# Mutating a helical minibinder against a DapH/DapD/GlmU-related protein

A loop tryptophan was the most distinctive residue of this site on a DapH/DapD/GlmU-related protein from Bacteroidaceae. The site also included strands bearing valine and leucine side chains, loops with asparagine and arginine, and helical aromatic residues.

Target sequence: MIWHKRSSSAYIKYLRKKGIHIGEHCIIRAPRTARIDVSRPSLVTIGNNVDMNMNFQILTHDWASLVFRTKYNDFVNSSGHVTIGNNIYFGTNVVVLKGVTIGDNCVIGACSLVTKNIPANSVAAGVPCRGDMLNR

The starting design was an 88-residue helical minibinder: SKEKWLETISQFLKIKAKEHGMSDEALKKYEKEIRKAVNKSKNKEDLITRLMMLWAKMSENAKNDKEEENAWIFLQAIVEFALYFENN

The predicted pose of the binder on its target:
């Protein structure tokens, strides 16, 4: 067992030491299963009160399929940052890709692949993950 | 088409398997499960959902570090596939 993954608090302390911003009242429920890329820690920001369930993944790889973005996709994610807001629940087996912003007060369903931004106050799920605004 | 989907995801997996060191034996096991998922799928989004669920199952059932790494390699291939078809 990797020592810094022995508990949620140990893993969060390790991630902060590597330079990842993680706010208060966060939990990584099964840290041995989590994979949060620390190779470029300034690219990852996680807010307050974020509940990250089993097998949580943040993937900051450069993807070969994105090499042609400017030729057939005019949207530009110039930062490559993963920005996770406040008060978020992630279900089991959620994958968040680089360049994604997830707004405050969201619920992300299990087995979701988050490839695009999720607006605040959303319940989102699926592959690709799509958000629904909370109904009135 | 299902044939094109199978060819594309299989090719991404072969690339990732070579890059990260998945054995030929493990690769063949994943390719068998991928073919089943493709055959059952109704569209590209359903296929990606099925592949993500296969990844979750393989990761949860991993008996050792190598099987866990193989599941992660498969996830990389799934992501490549999903992004490729988001723009096509």
């Amino acid at each position: 067992m990797i020592w810094h993954k022995r508990s949620s608090s140990a893993y969060i302390k390790y991630l902060r030491k590597k330079g990842i911003h993680i706010g208060e009242h966060c939990i990584i429920r099964a840290p041995r299963t989590a994979r949060i890329d620390v190779s470029r820690p300034s690219l990852v920001t996680i807010g307050n009160n974020v509940d990250m369930n089993m097998n949580f993944q943040i993937l900051t790889h450069d993807w070969a399929s994105l090499v042609f973005r400017t030729k057939y996709n005019d949207f530009v994610n110039s930062s490559g940052h993963v920005t996770i807001g406040n008060n978020i629940y992630f279900g089991t087996n959620v994958v968040v890709l680089k360049g994604v912003t997830i707004g405050d007060n969201c619920v992300i369903g299990a087995c979701s692949l988050v490839t695009k931004n999720i607006p605040a106050n959303s319940v989102a799920a699926g592959v690709p993950c799509r958000g629904d605004m909370l109904n009135r | 088409s299902k044939e094109k989907w199978l060819e594309t995801i299989s090719q991404f997996l072969k690339i990732k398997a070579k890059e990260h060191g998945m054995s030929d034996e493990a690769l063949k096991k994943y390719e068998k499960e991928i073919r089943k998922a493709v055959n059952k799928s109704k569209n590209k989004e359903d296929l990606i959902t099925r592949l993500m669920m296969l990844w979750a199952k393989m990761s949860e059932n991993a008996k050792n570090d190598k099987e866990e790494e193989n599941a992660w390699i498969f996830l990389q291939a799934i992501v490549e596939f999903a992004l490729y078809f988001e723009n096509n």

All structures and outcomes here came from computational prediction and assessment of the interface, not from measurement.

The binder initially met the target with two helices. On helix 3, Met52 lay against the target's Val95 and Leu113, and Trp55 covered its Asn55, Gln57, Asn93 and Val95. On helix 4, Leu75 touched the target's strands, while Gln76, Val79, Glu80 and Leu83 gathered around its Trp63. Each mutant was compared with the parent, meaning the best design up to that point.

## W72I/L75Y/E86D

Relative to the starting design, W72I/L75Y/E86D was predicted to bind far worse. No reliable binding pose emerged. In the parent, the binder's Trp72 had rested on the target's Arg35 and His61, Leu75 on its Gln57, Leu59 and Val95, and Glu86 had hydrogen-bonded to its Thr115. With all three altered, the responsible mutation could not be identified.

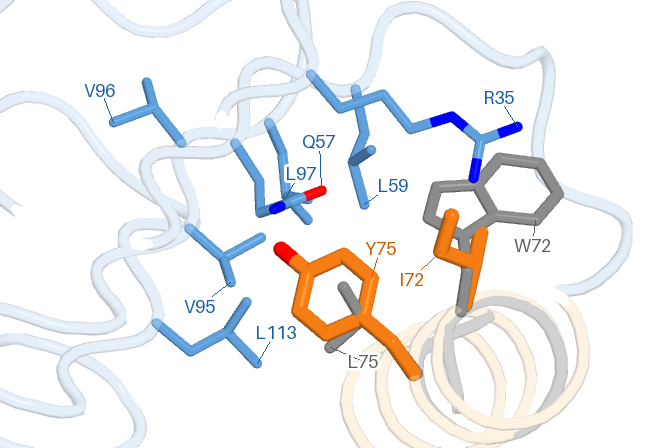
L75Y and W72I are overlaid on the parent's pose near the target's Arg35, Gln57, Leu59 and Val95, with old side chains gray, new ones orange and target residues blue. The close-ups each come from a single predicted structure, whose polar contacts are dashed; the text goes by what most predictions agree on, which may be fewer bonds.

## W55Y

The W55Y mutation greatly loosened the binder's predicted grip. The model could no longer place the binder with confidence. Tryptophan had spanned the target's Asn55, Gln57, Asn93 and Val95, and the smaller ring of tyrosine probably could not cover the same surface.

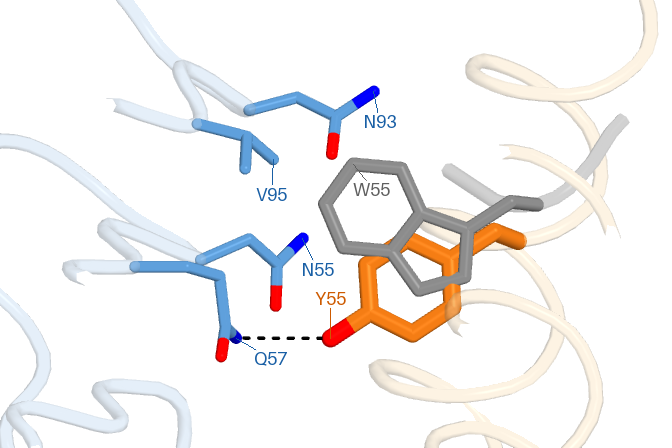
W55Y is shown with the target's Asn55, Gln57, Asn93 and Val95.

## M52F/E60M/Q76L

With M52F/E60M/Q76L in place, the binder was expected to bind far better. Its Phe52 kept methionine's contacts with the target's Val95 and Leu113 and added Cys111, Ser112 and Val127, suggesting that a broad ring suited this largely nonpolar patch. The binder's Met53 also reached the target's Cys111, although Ile48 and Leu75 each lost a contact.

The binder's Leu76 met the target's Trp63 as glutamine had, but with a nonpolar side chain. Met60 only grazed the target's Met54, where glutamate had packed. Credit belonged to the three mutations together, and this mutant became the parent.

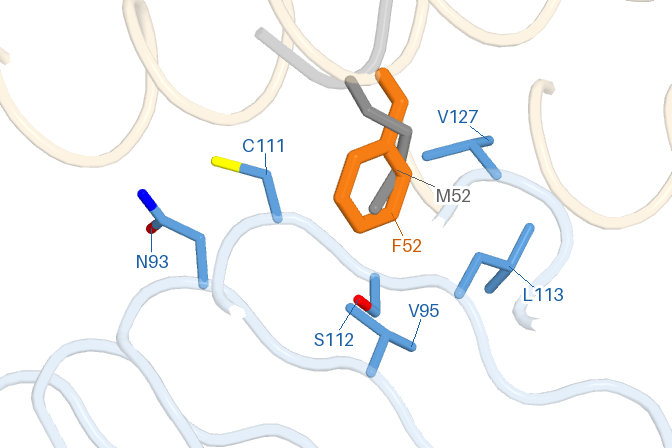
M52F is shown with the target's Val95, Cys111, Ser112, Leu113 and Val127.

## K16P/W55F/S59T

Predicted affinity for K16P/W55F/S59T was severely compromised. The mutant had no dependable pose. The binder's Lys16 had made no steady target contact, but proline could have disrupted helix 1. Phenylalanine offered less surface than Trp55, and threonine replaced a serine hydrogen-bonded to the target's Asn55. The result resembled that of W55Y, without isolating a cause.

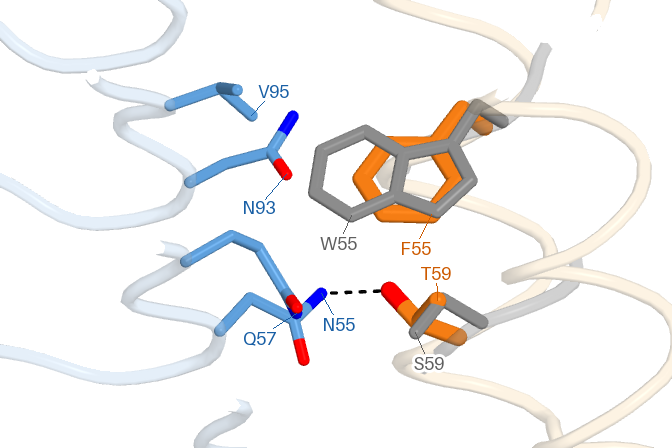
W55F and S59T are shown with the target's Asn55, Gln57, Asn93 and Val95.

## K16V/I48L/T49K

Against the parent, K16V/I48L/T49K was computed to bind better. The binder's Leu48 and Lys49 both packed against the target's Val127, which their predecessors had only brushed. Lysine can make such a contact through its hydrocarbon stem. Val16, like the lysine before it, had no steady target partner.

Around the target's Trp63, the binder's Trp72 gained contact while Val79 and Leu83 lost it, and Glu80 came near the target's like-charged Asp62. Better coverage of Val127 may have outweighed these costs. All three mutations were carried forward.

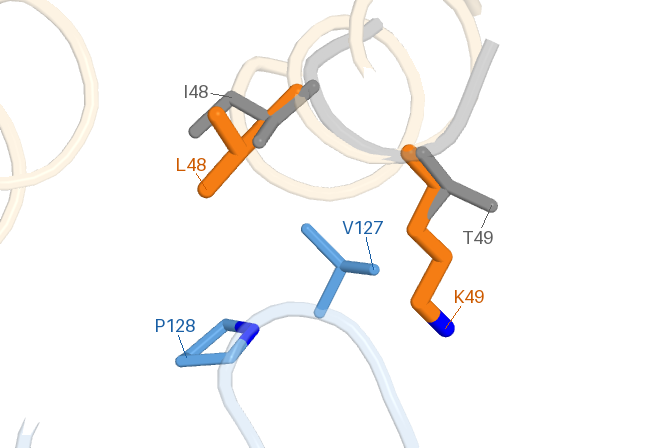
I48L and T49K are shown with the target's Val127 and Pro128.

## E19F/H20M/M60Q

Introducing E19F/H20M/M60Q weakened the modelled grip. The binder's His20 had leaned on the target's Trp63 and Glu19 had grazed it, but neither replacement held a steady contact. Gln60 only skimmed the target's Thr92 and Asn93, where Met60 had by then settled. The binder's Trp72 also left Trp63, so several small losses may have added up.

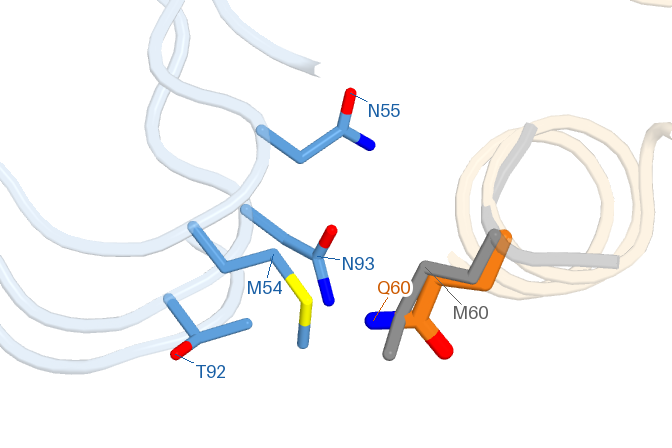
M60Q is shown with the target's Met54, Asn55, Thr92 and Asn93.

## M53L/L75A/L76F

Carrying M53L/L75A/L76F, the binder was expected to bind far worse. Its position on the target became uncertain. The parent's Met53 had touched the target's Cys111, Leu75 its Gln57 and Val95, and Leu76 its Leu59 and Trp63. Alanine may have left a gap, or phenylalanine crowded its neighbours, but neither possibility was tested separately.

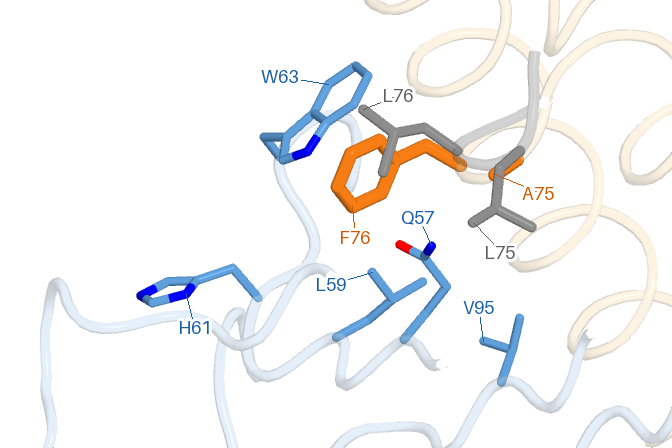
L76F and L75A are shown with the target's Gln57, Leu59, Trp63 and Val95.

## L48V/L75Y/L83I

Computed affinity fell sharply with L48V/L75Y/L83I. Again, no trustworthy pose was found. Valine shortened the binder side chain that had reached the target's Val127, and tyrosine put a bulky ring where Leu75 had met the target's Gln57 and Val95. The binder's Leu83 had scarcely touched the target's Leu97. L75Y had now appeared in two poor mutants, though never alone.

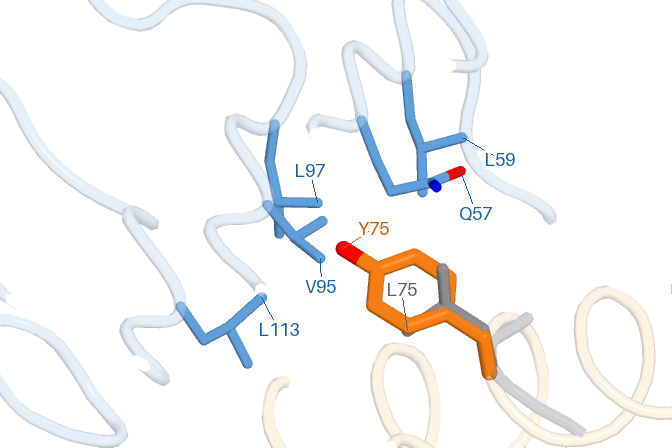
L75Y is overlaid on the parent's pose among the target's Gln57, Leu59, Val95, Leu97 and Leu113.

## D24E/L47F/F52M

Compared with the parent, D24E/L47F/F52M was predicted to bind worse. Binder positions 24 and 47 had no steady target contact before or after. Returning to Met52 gave up the target's Cys111 and Ser112, and the binder's Met53 also lost Cys111. New contacts from the binder's Leu83 and Glu86 apparently did not compensate. Removal of the ring was the likeliest cause, although indirect effects remained possible.

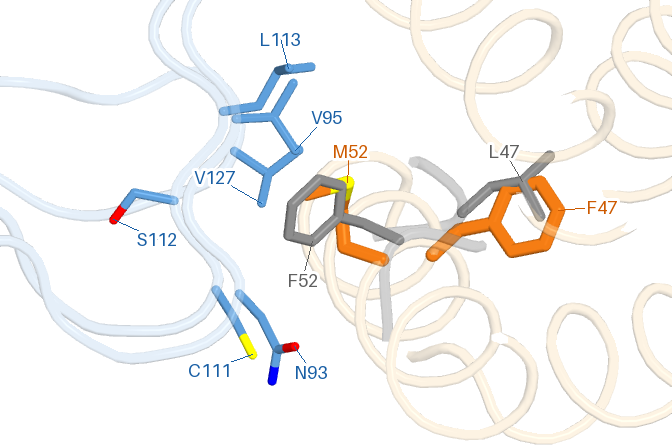
F52M and L47F are shown with the target's Val95, Cys111, Ser112, Leu113 and Val127.

## S59T/L76I/A82H

The S59T/L76I/A82H mutations left the predicted grip about as it was. The binder's Thr59 preserved the hydrogen bond to the target's Asn55, and Ile76 kept leucine's contacts with the target's Leu59 and Trp63. His82 reached the target's Thr115, while the binder's Glu86 lost its hydrogen bond there. The parent was retained, and S59T now seemed an unlikely culprit in K16P/W55F/S59T.

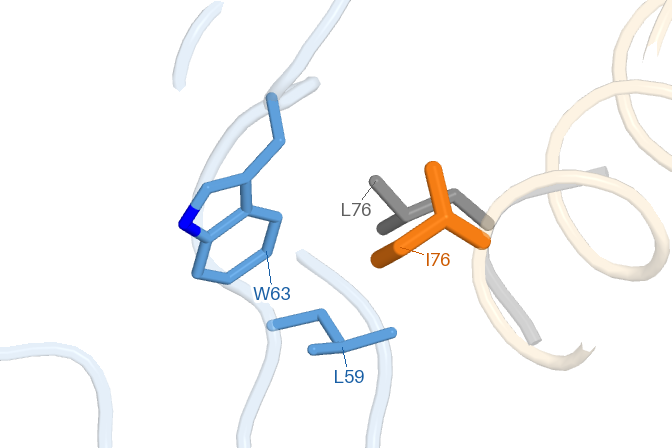
L76I is shown with the target's Leu59 and Trp63.

## E68N/L75I/E80Q

With E68N/L75I/E80Q, the model suggested far weaker binding. The binder's Ile75 kept the target's Val95 but lost its Gln57, and Asn68 gave up a faint contact with the target's Arg32. Gln80 removed the like-charge pairing with the target's Asp62 and touched its Phe68, which would ordinarily seem helpful. Leucine's shape may have mattered at position 75, but the contacts did not explain so large a drop.

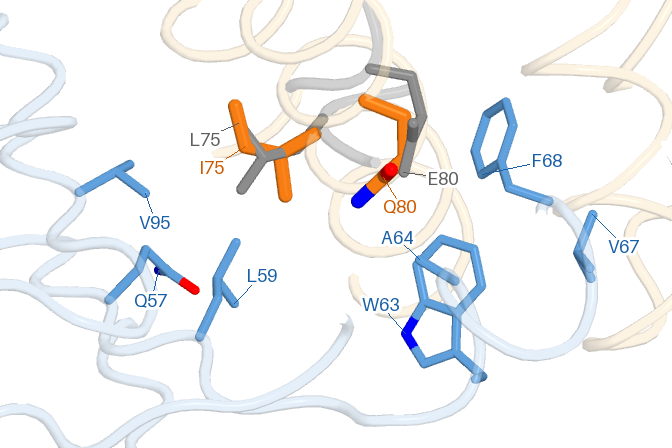
E80Q and L75I are shown with the target's Gln57, Trp63, Phe68 and Val95.

## V79A

Predicted affinity improved with V79A. The binder's Ala79 still touched the target's Leu97, as valine had. Elsewhere, the binder's Leu48 gained the target's Leu113 and Glu86 packed against its Thr115, while Trp72 lost its Trp63. The smaller side chain, which also favors helix formation, may have let the binder settle more comfortably. This mutant became the parent.

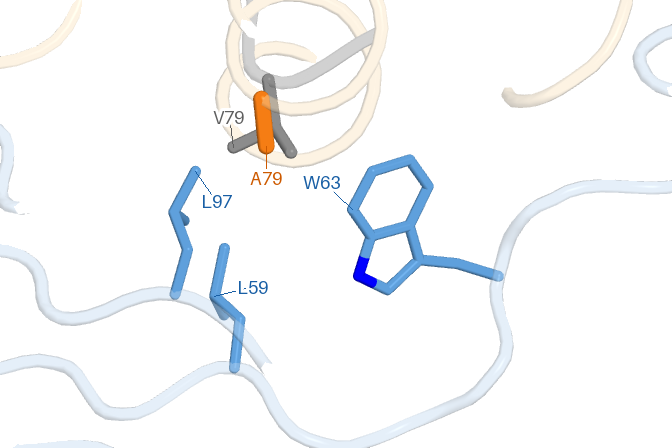
V79A is shown with the target's Leu59, Trp63 and Leu97.

## E68D

Against the new parent, E68D was computed to be roughly equivalent. The binder's Glu68 had barely reached the target's Thr33, whereas Asp68 formed a salt bridge with its Arg35. That arginine already paired with the binder's Glu69, so a second charged partner perhaps added little. The mutation was not kept.

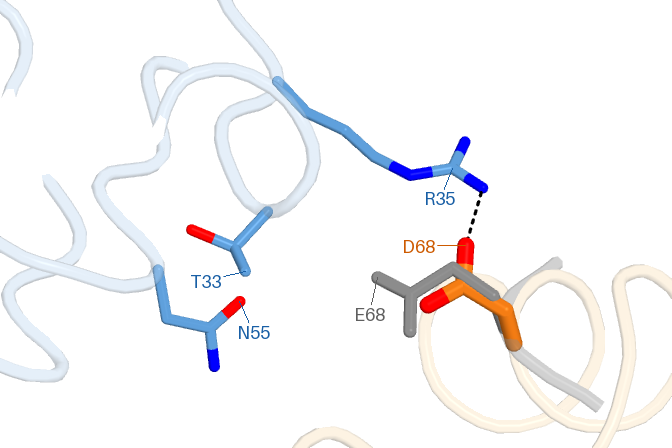
E68D is shown with the target's Thr33, Arg35 and Asn55.

## F52M/W72Y/E80I

Altering the binder by F52M/W72Y/E80I loosened its modelled hold considerably. Met52 again lacked the ring's contacts with the target's Cys111 and Ser112. Tyr72 kept the target's Arg35 and added its Leu59, while Ile80 kept its Trp63 but traded Phe68 for Ala64 and Val67. The binder's Phe12 and Leu48 each lost a contact too. The drop exceeded that of the earlier F52M mutant, so the accompanying mutations may have contributed.

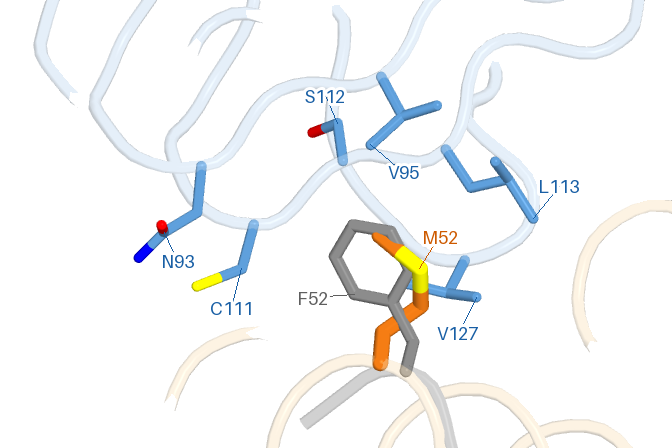
F52M is shown with the target's Val95, Cys111, Ser112, Leu113 and Val127.

## E19D/E45D/F52S

With E19D/E45D/F52S in place, expected binding was far weaker. The binder's Asp19 remained marginal near the target's Trp63, and Asp45 kept glutamate's contact with the target's Pro128. Ser52, however, retained only the target's Val127 from the patch that phenylalanine had covered. A small polar side chain probably left that surface poorly filled.

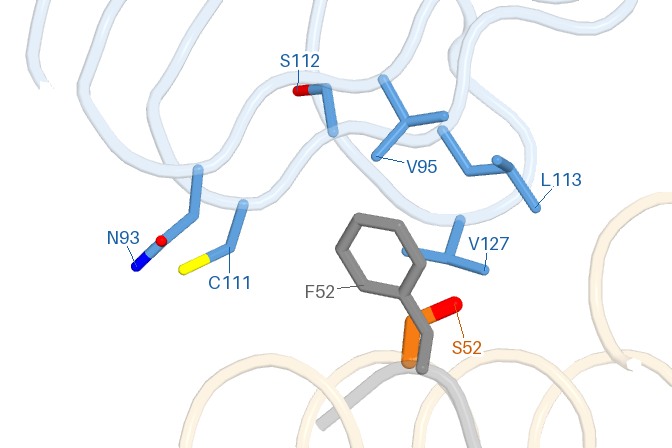
F52S is shown with the target's Val95, Cys111, Ser112, Leu113 and Val127.

## E69Q

Predicted affinity was essentially unaltered by E69Q. The binder's Gln69 replaced a salt bridge to the target's Arg35 with a hydrogen bond. A neutral polar partner apparently served about as well as a charged one, and the parent stayed unchanged.

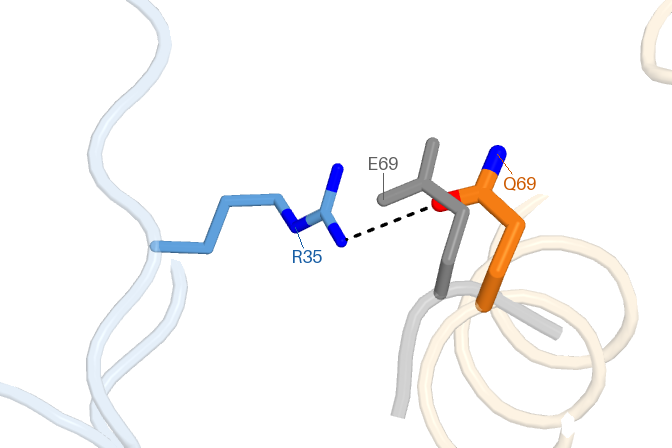
E69Q is shown with the target's Arg35.

## L48R

Relative to the parent, L48R was predicted to bind far worse. The binder's Leu48 had nestled against the target's Leu113 and Val127, whereas arginine only brushed Val127. Its long, charged side chain was presumably a poor match for these nonpolar residues. New contacts from the binder's Glu80 and Tyr84 to the target's Phe75 did not make up the loss.

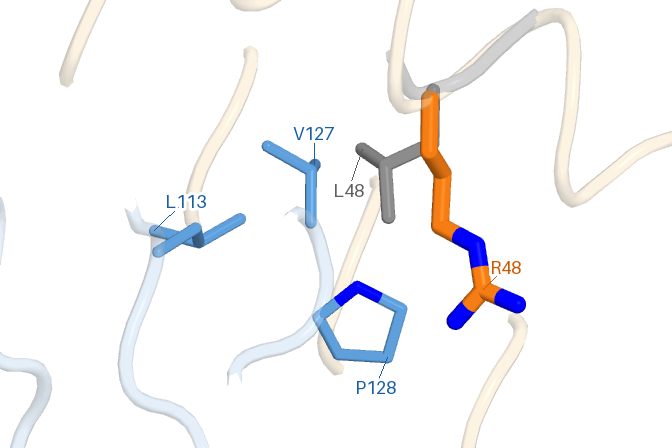
L48R is shown with the target's Leu113, Val127 and Pro128.

## F52I

The F52I mutation greatly weakened the computed grip. The binder's Ile52 kept the target's Leu113 and Val127 but lost Val95, Cys111 and Ser112, although the binder's Trp55 regained the target's Asn93. This single mutation isolated position 52. Since isoleucine is also hydrophobic, the ring's size and flat shape appeared to matter.

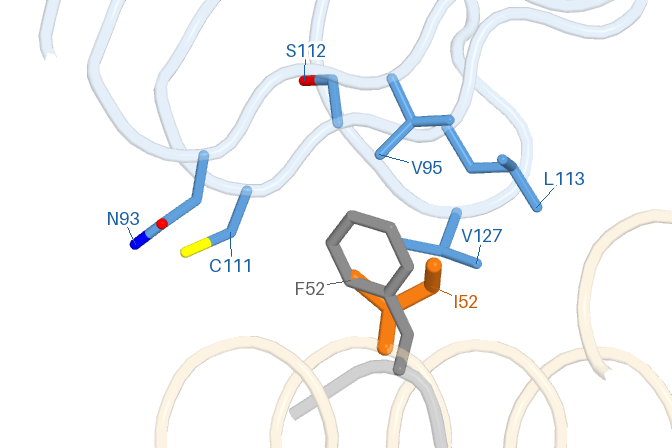
F52I is shown with the target's Val95, Cys111, Ser112, Leu113 and Val127.

## The final design

The best design carried K16V/I48L/T49K/M52F/E60M/Q76L/V79A. It had a confidently modelled interface and was predicted to bind far better than the starting design.

Final sequence: SKEKWLETISQFLKIVAKEHGMSDEALKKYEKEIRKAVNKSKNKEDLLKRLFMLWAKMSMNAKNDKEEENAWIFLLAIAEFALYFENN

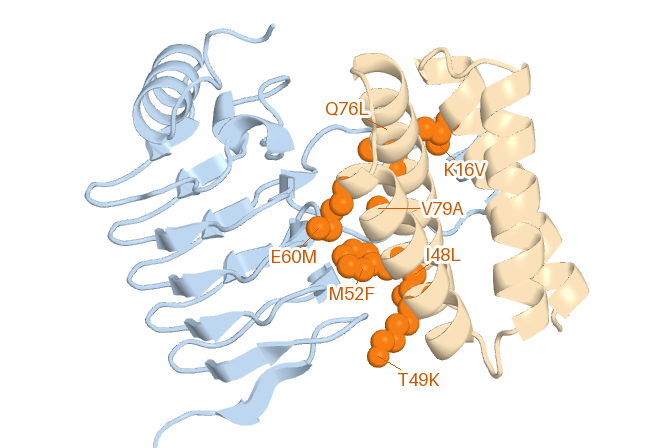
The final complex is shown with the target pale blue, the binder pale orange and the side chains that differ from the start as orange spheres.

## What the target wanted from a binder

The predictions favored two aromatic anchors on binder helix 3. Phe52 covered the target's Val95, Cys111, Ser112, Leu113 and Val127, while Trp55 lay across its Asn55, Gln57 and Val95. Beside them, the binder's Leu48 supplied a nonpolar partner for the target's Leu113 and Val127.

On binder helix 4, the predictions favored Leu75 against the target's strands, although it was never mutated alone. Leucine or isoleucine at position 76 suited the target's Leu59 and Trp63, and a small alanine at 79 did better than valine beside its Leu97. Binder helix 1 completed the final interface, with Phe12, Ile15 and Val16 against the target's Phe68.

Polar contacts appeared more forgiving. Serine or threonine at binder position 59 could hydrogen-bond to the target's Asn55, and glutamate or glutamine at 69 could engage its Arg35, where an extra salt bridge brought no clear predicted gain. The changes to avoid, according to the predictions, were a smaller ring at binder position 55, a non-aromatic side chain at 52, arginine at 48 and, less certainly, replacement of Leu75.